Biochemist: This site on a cupin domain-containing protein mixes small nonpolar patches with charged side chains and exposed backbone. How can a binder cover the greasy parts while compensating polar groups for the water they lose?

The target is: MSNLFSNDDFSGTIDIAPGVRTRVLTRGSLMFSLVEIDDGAESPIHHHPEVQMGLVLEGAFERRQGDEVKILREGDGFYVPPDVPHGGRAIGGRCRILDVFSPPRDRYAKESETA

The starting minibinder, 86 residues long, is: SELDKEAEEFAEKMKEAWKKATKEEKEIVKRNARIFAKYYPEEAKKLLKALEEDDEEGIYEALVEDLKSFGRKERRFLMNYMSYLL

This is the structural model for those sequences.
Amino acid sequence: MSNLFSNDDFSGTIDIAPGVRTRVLTRGSLMFSLVEIDDGAESPIHHHPEVQMGLVLEGAFERRQGDEVKILREGDGFYVPPDVPHGGRAIGGRCRILDVFSPPRDRYAKESETA
Amino acid sequence: SELDKEAEEFAEKMKEAWKKATKEEKEIVKRNARIFAKYYPEEAKKLLKALEEDDEEGIYEALVEDLKSFGRKERRFLMNYMSYLL
């Protein structure tokens, strides 16, 4: 397992919700999640114990986190403390987001590595 | 079947969690159900009604009915939208 990796080293596609999908890659205590959200698709509000940091790579994302709602655009980001509710909707086109989890999300780790 | 058992277990956990949920938590669940309903309006009809009426047994029954009738992908989606309390 190389610690210099390419896009092809990410998992197969994990469908989260209609129009929402991710691919993941884990190294040590960190997990990358490359999220792709079709125009107008909206993820469920959810929470998890793993901390998360994210960055919008493409498009715009109306993000709901805790009591905040904000439109995040390319280059904008967020930090999610443990178990803070969060979700959002792609606006004005396809949205792509890089998420980082620590520790790796158990749910995605199992789906990406054991099939 | 094992899929039917999974559906019943999820629905039972959801019913029990709903009993204990705060008003704020219930509103989040309803919001998620409304988003799900944009994609599956007919399938979500009974579930939305039960959630809005605070009908614990109706929530159980609607979830079991939907989960048993769905294919694998749609079951995953419904569970993802309805698992906030779990």

Structural biologist: We can compare each mutant with the parent, the best design so far. All structures here are modelled, so every effect on binding is a prediction, not a measurement.

Biochemist: What do the binder edits N32F and Y40R do?

Structural biologist: Predicted affinity falls sharply. Asn32, on binder helix 2, rests against target Pro44 and Ile45 and hydrogen-bonds to the Ile45 backbone, while binder Tyr40 grazes target Pro18 from a loop. Phenylalanine's side chain cannot make that bond, which may matter, but the mutant cannot be placed reliably.

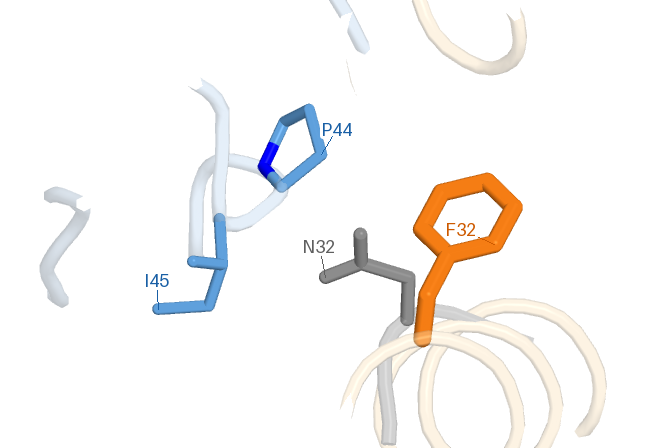
N32F laid onto the parent's pose, with the old side chain gray, the new one orange and target Pro44 and Ile45 blue. Dashes in these pictures mark polar contacts in a single prediction; the text goes by what most predictions agree on, which may be fewer bonds.

Biochemist: And K38Q with R76A?

Structural biologist: Predicted affinity holds about level, and the parent stays. Binder Lys38 loses a marginal contact with target Glu42, and Arg76, on binder helix 5, loses its salt bridge to target Glu111. That bridge seems dispensable, perhaps because water competes for the charges.

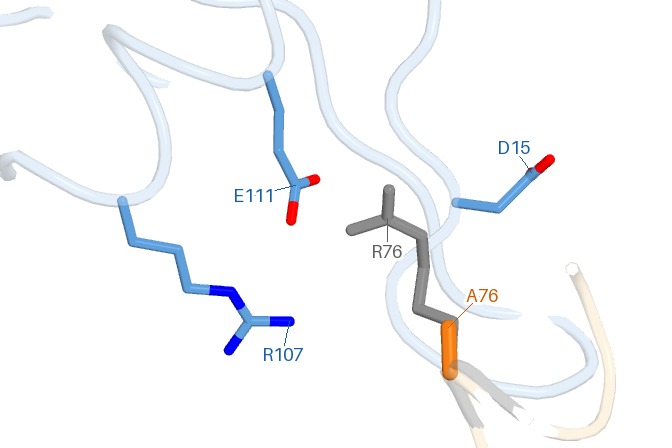
R76A with target Asp15, Arg107 and Glu111.

Biochemist: What about I35D and F77V?

Structural biologist: They are expected to hurt badly, leaving no dependable pose. Binder Ile35 leans on target Glu42, where aspartate could be repelled. Binder Phe77 covers target Asp15 through Pro18, a stretch valine is probably too small to span.

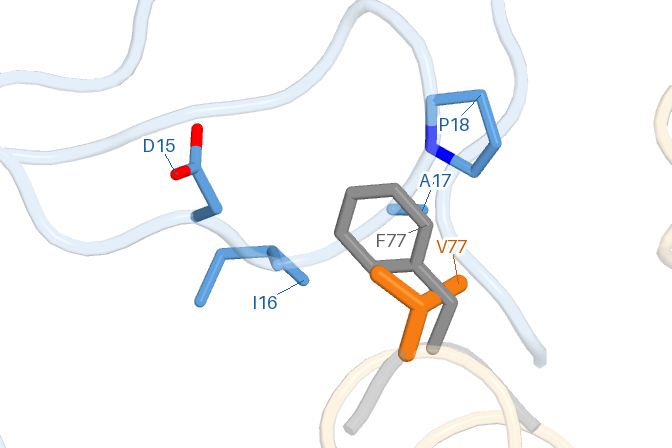
F77V with target Asp15, Ile16, Ala17 and Pro18.

Biochemist: Suppose N32F comes with I35H.

Structural biologist: Predicted affinity again falls steeply, and the binding geometry is uncertain. Two rings may crowd the target loop from Glu42 to Ile45, where the parent fits asparagine and isoleucine.

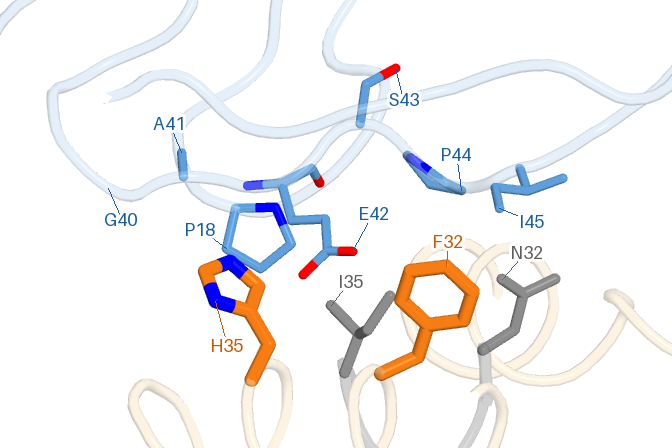
N32F and I35H with target Pro18 and Gly40 through Ile45.

Biochemist: How do Y81I and Y84Q fare?

Structural biologist: There is a large fall in predicted affinity. Binder Tyr81 contacts target Ala17, Pro18 and Pro44 and bonds to the Glu42 backbone; isoleucine only brushes Pro44. At binder loop position 84, glutamine keeps target His46 and a hydrogen bond with His47 but loses Ile45 and Pro85. The rings' broad surfaces appear to matter.

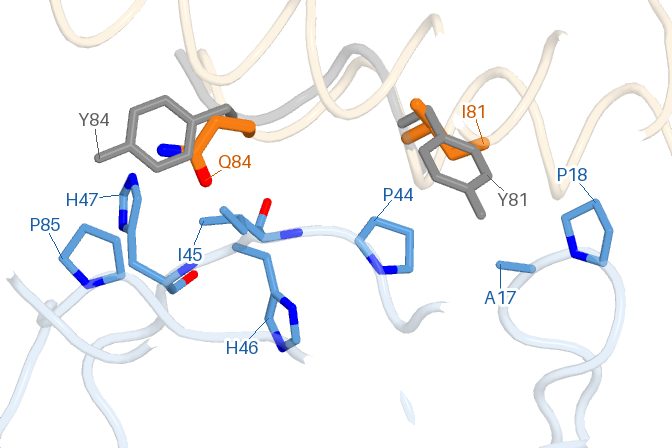
Y81I and Y84Q with target Ala17, Pro18, Pro44 through His47, and Pro85.

Biochemist: What happens with N32H and N80Y?

Structural biologist: This pair is expected to hurt greatly. Binder His32 preserves asparagine's contacts. Binder Tyr80 trades hydrogen bonds with the target's Ile16 backbone and Arg107 for wider packing and a bond to His46. Meanwhile binder Ile28, Arg31 and Tyr81 each lose a contact, suggesting that added bulk disturbs the surrounding fit.

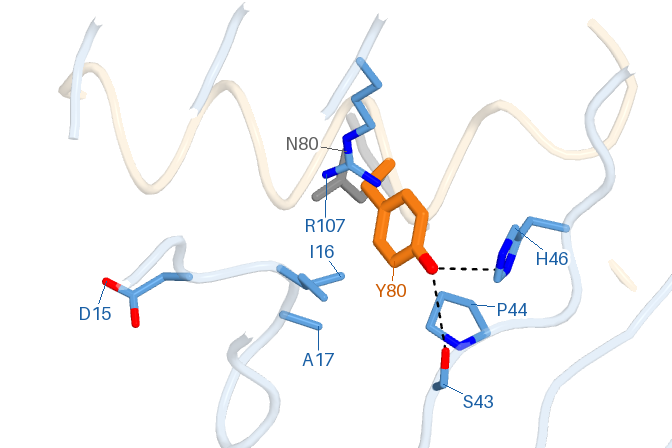
N80Y with target Ile16, Ala17, Pro44, His46 and Arg107.

Biochemist: And R31N with Y81E?

Structural biologist: Predicted affinity falls. Binder Arg31 pairs with target Glu42 and lies against Arg64, whereas asparagine holds neither. Binder Glu81 retains only target Pro44, and a carboxylate probably suits that nonpolar patch poorly.

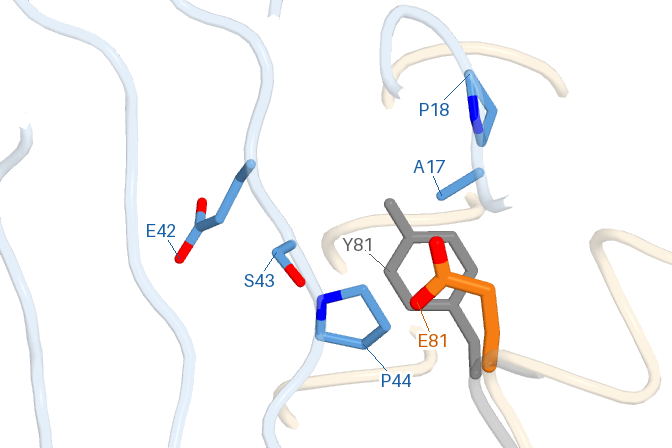
Y81E with target Ala17, Pro18, Glu42 and Pro44.

Biochemist: What do I35Y and Y84H give?

Structural biologist: A steep fall in predicted affinity, with no trustworthy placement. Tyrosine may be too bulky against target Glu42, while histidine offers a smaller, more polar ring to the target's Ile45 and Pro85. Either edit could be responsible.

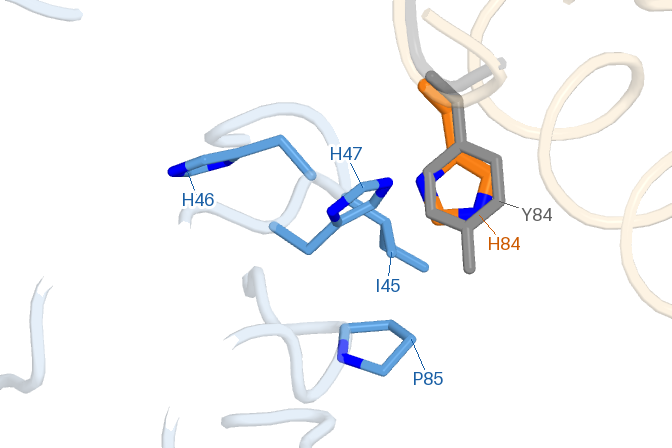
Y84H with target Ile45, His46, His47 and Pro85.

Biochemist: How about Y81F and Y84F?

Structural biologist: Predicted affinity rises, and this mutant becomes the parent. Both rings keep their packing. Binder Phe84 still bonds to target His47 through its own backbone, while Phe81 gives up the bond to the target's Glu42 backbone. No new contact explains the gain, though rings without hydroxyls may be cheaper to bury.

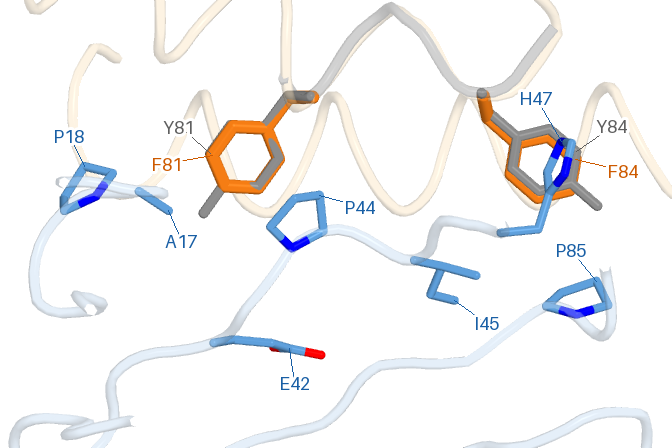
Y81F and Y84F with target Ala17, Pro18, Glu42, Pro44, Ile45, His47 and Pro85.

Biochemist: What follows from Y39H and F77L?

Structural biologist: They are expected to hurt. Binder His39 still meets target Pro18, but Leu77 reaches only target Ala17 and Pro18, losing Asp15 and Ile16. Binder Lys73 also loses its salt bridge to Asp15. Reduced coverage of that target strand is a plausible cause.

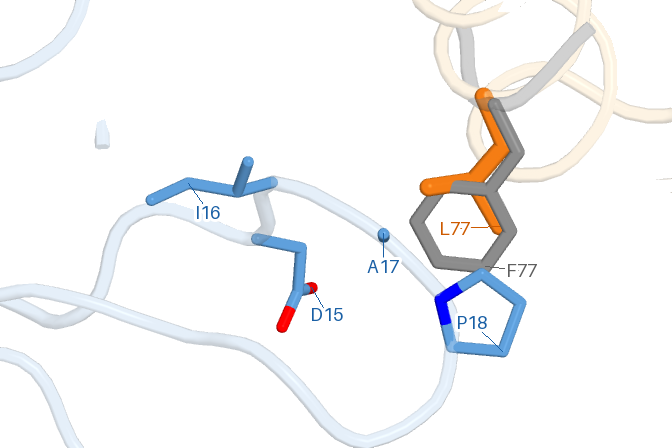
F77L with target Asp15 through Pro18.

Biochemist: And Y40L with K73I?

Structural biologist: Predicted affinity falls a long way. Binder Leu40 loses the light touch on target Pro18, and Ile73 cannot form lysine's salt bridge with target Asp15. Binder Phe84 also slips off target His46, although Arg76 gains a bridge to target Glu111. The charge at 73 may be important, but it is not changed alone.

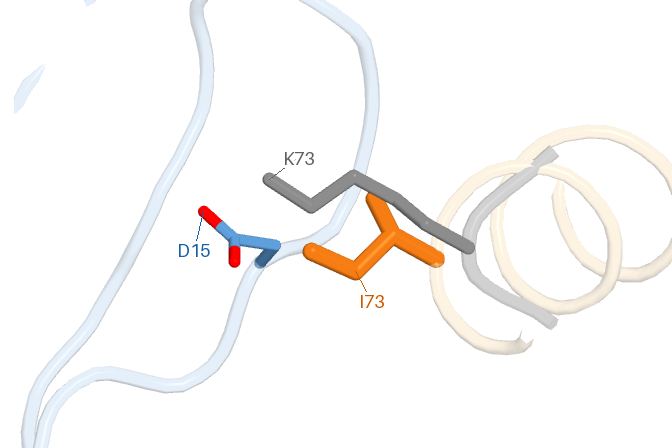
K73I with target Asp15.

Biochemist: What about N32V and F84L?

Structural biologist: The edits are expected to hurt severely, and no convincing complex emerges. Valine lacks the amide that bonds to the target's Ile45 backbone, and leucine may not replace a flat ring against target Ile45, His46, His47 and Pro85.

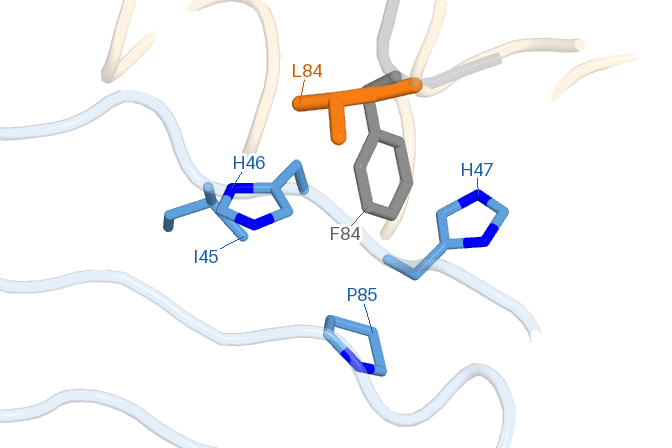
F84L laid onto the parent's pose, with target Ile45, His46, His47 and Pro85.

Biochemist: How do I35V and F77Y compare?

Structural biologist: They are expected to help, and both pass into the parent. Binder Val35 still touches target Glu42, and Tyr77 covers target Asp15 through Pro18 as phenylalanine does. The unchanged contacts leave the gain unexplained.

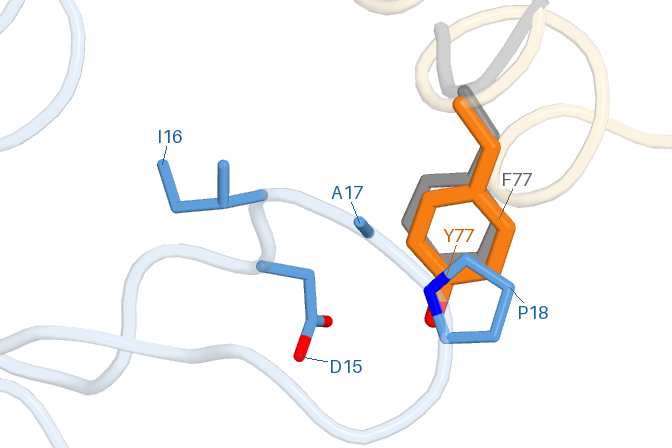
F77Y with target Asp15 through Pro18.

Biochemist: What do E24K and R31Y do?

Structural biologist: Predicted affinity rises, making this the parent. On binder helix 2, Glu24 sits near the equally negative target Asp67; lysine makes a salt bridge there instead. Binder Arg31 pairs with target Glu42 but also approaches positive Arg64. Neutral tyrosine hydrogen-bonds to both and packs against them and target Ile45. Each edit plausibly relieves repulsion, though their shares cannot be separated.

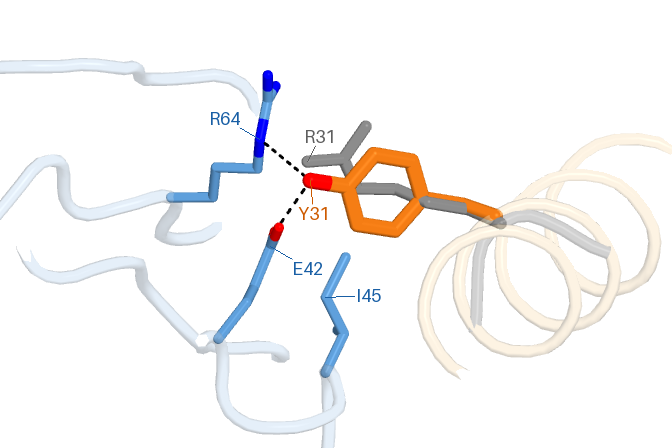
R31Y with target Glu42, Ile45 and Arg64.

Biochemist: And Y39F with Y77M?

Structural biologist: Predicted affinity falls. In this parent, binder Tyr39 bonds to the target's Glu42 backbone; phenylalanine keeps only the packing with Pro18. Binder Met77 holds target Ala17 and Pro18 but loses Ile16. Added packing by binder Lys73 and Phe81 apparently does not compensate.

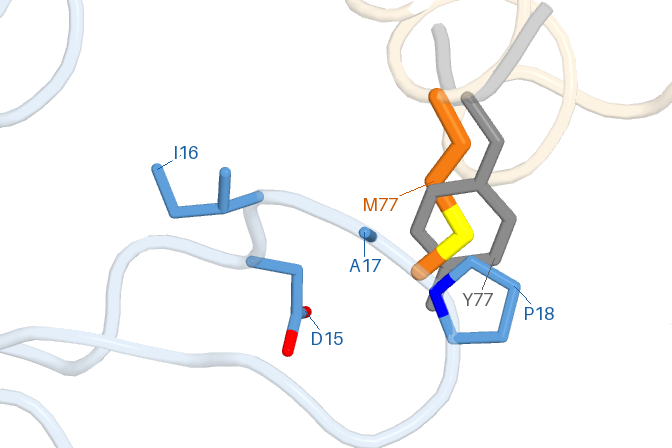
Y77M with target Asp15 through Pro18.

Biochemist: What happens with Y31W and N32I?

Structural biologist: They are expected to hurt heavily, and the mutant's position is unresolved. Tryptophan may not reproduce tyrosine's bonds to target Glu42 and Arg64, and isoleucine's side chain cannot bond to the target's Ile45 backbone.

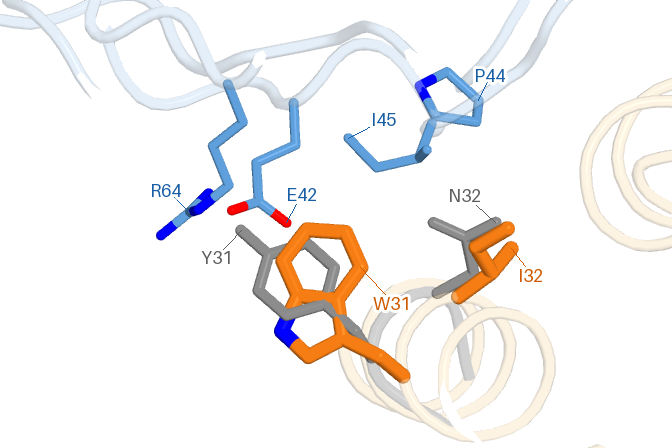
Y31W and N32I with target Glu42, Pro44, Ile45 and Arg64.

Biochemist: How about R76N and F81Y?

Structural biologist: Predicted affinity is essentially unchanged, so the parent stays. Binder Asn76 loses the bridge to target Glu111, while Tyr81 regains target Pro18 and the Glu42 backbone bond. The effects may both be small, or may cancel.

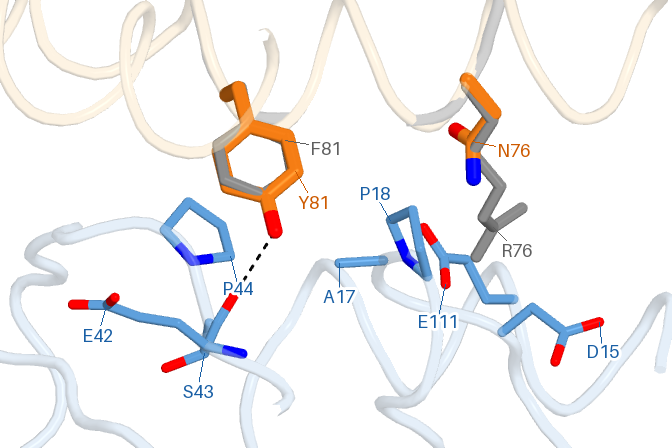
R76N and F81Y with target Ala17, Pro18, Glu42, Pro44 and Glu111.

Biochemist: Which design comes out best overall?

Structural biologist: The one carrying E24K, R31Y, I35V, F77Y, Y81F and Y84F. Its predicted affinity is far above that of the start, and its interface is modelled with confidence.

Its sequence is: SELDKEAEEFAEKMKEAWKKATKKEKEIVKYNARVFAKYYPEEAKKLLKALEEDDEEGIYEALVEDLKSFGRKERRYLMNFMSFLL

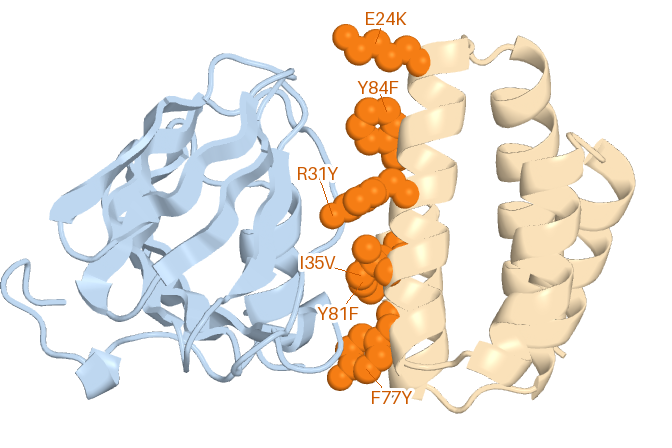
The whole final complex, with the target pale blue, the binder pale orange and side chains that differ from the start as orange spheres.

Biochemist: So what does this target want from a binder?

Structural biologist: With edits always paired, single positions remain inferences. The predictions favor aromatic rings at binder 77, 81 and 84: tyrosine over target Ile16 to Pro18, phenylalanine or perhaps tyrosine between Ala17 and Pro44, and phenylalanine against Ile45 to His47 and Pro85.

Around those rings, they favor binder Asn32 and Asn80 as compact partners for target backbone, Tyr31 and Tyr39 as hydrogen-bonding neighbors of target Glu42, and a small nonpolar residue at binder 35. Binder lysines at 24 and 73 complement target Asp67 and Asp15, whereas binder 38 and 76 seem tolerant.

They disfavor replacing the three rings with nonaromatic side chains, putting nonpolar or bulky residues at binder 32, adding bulk at 35 or 80, and placing acids at 35 or 81.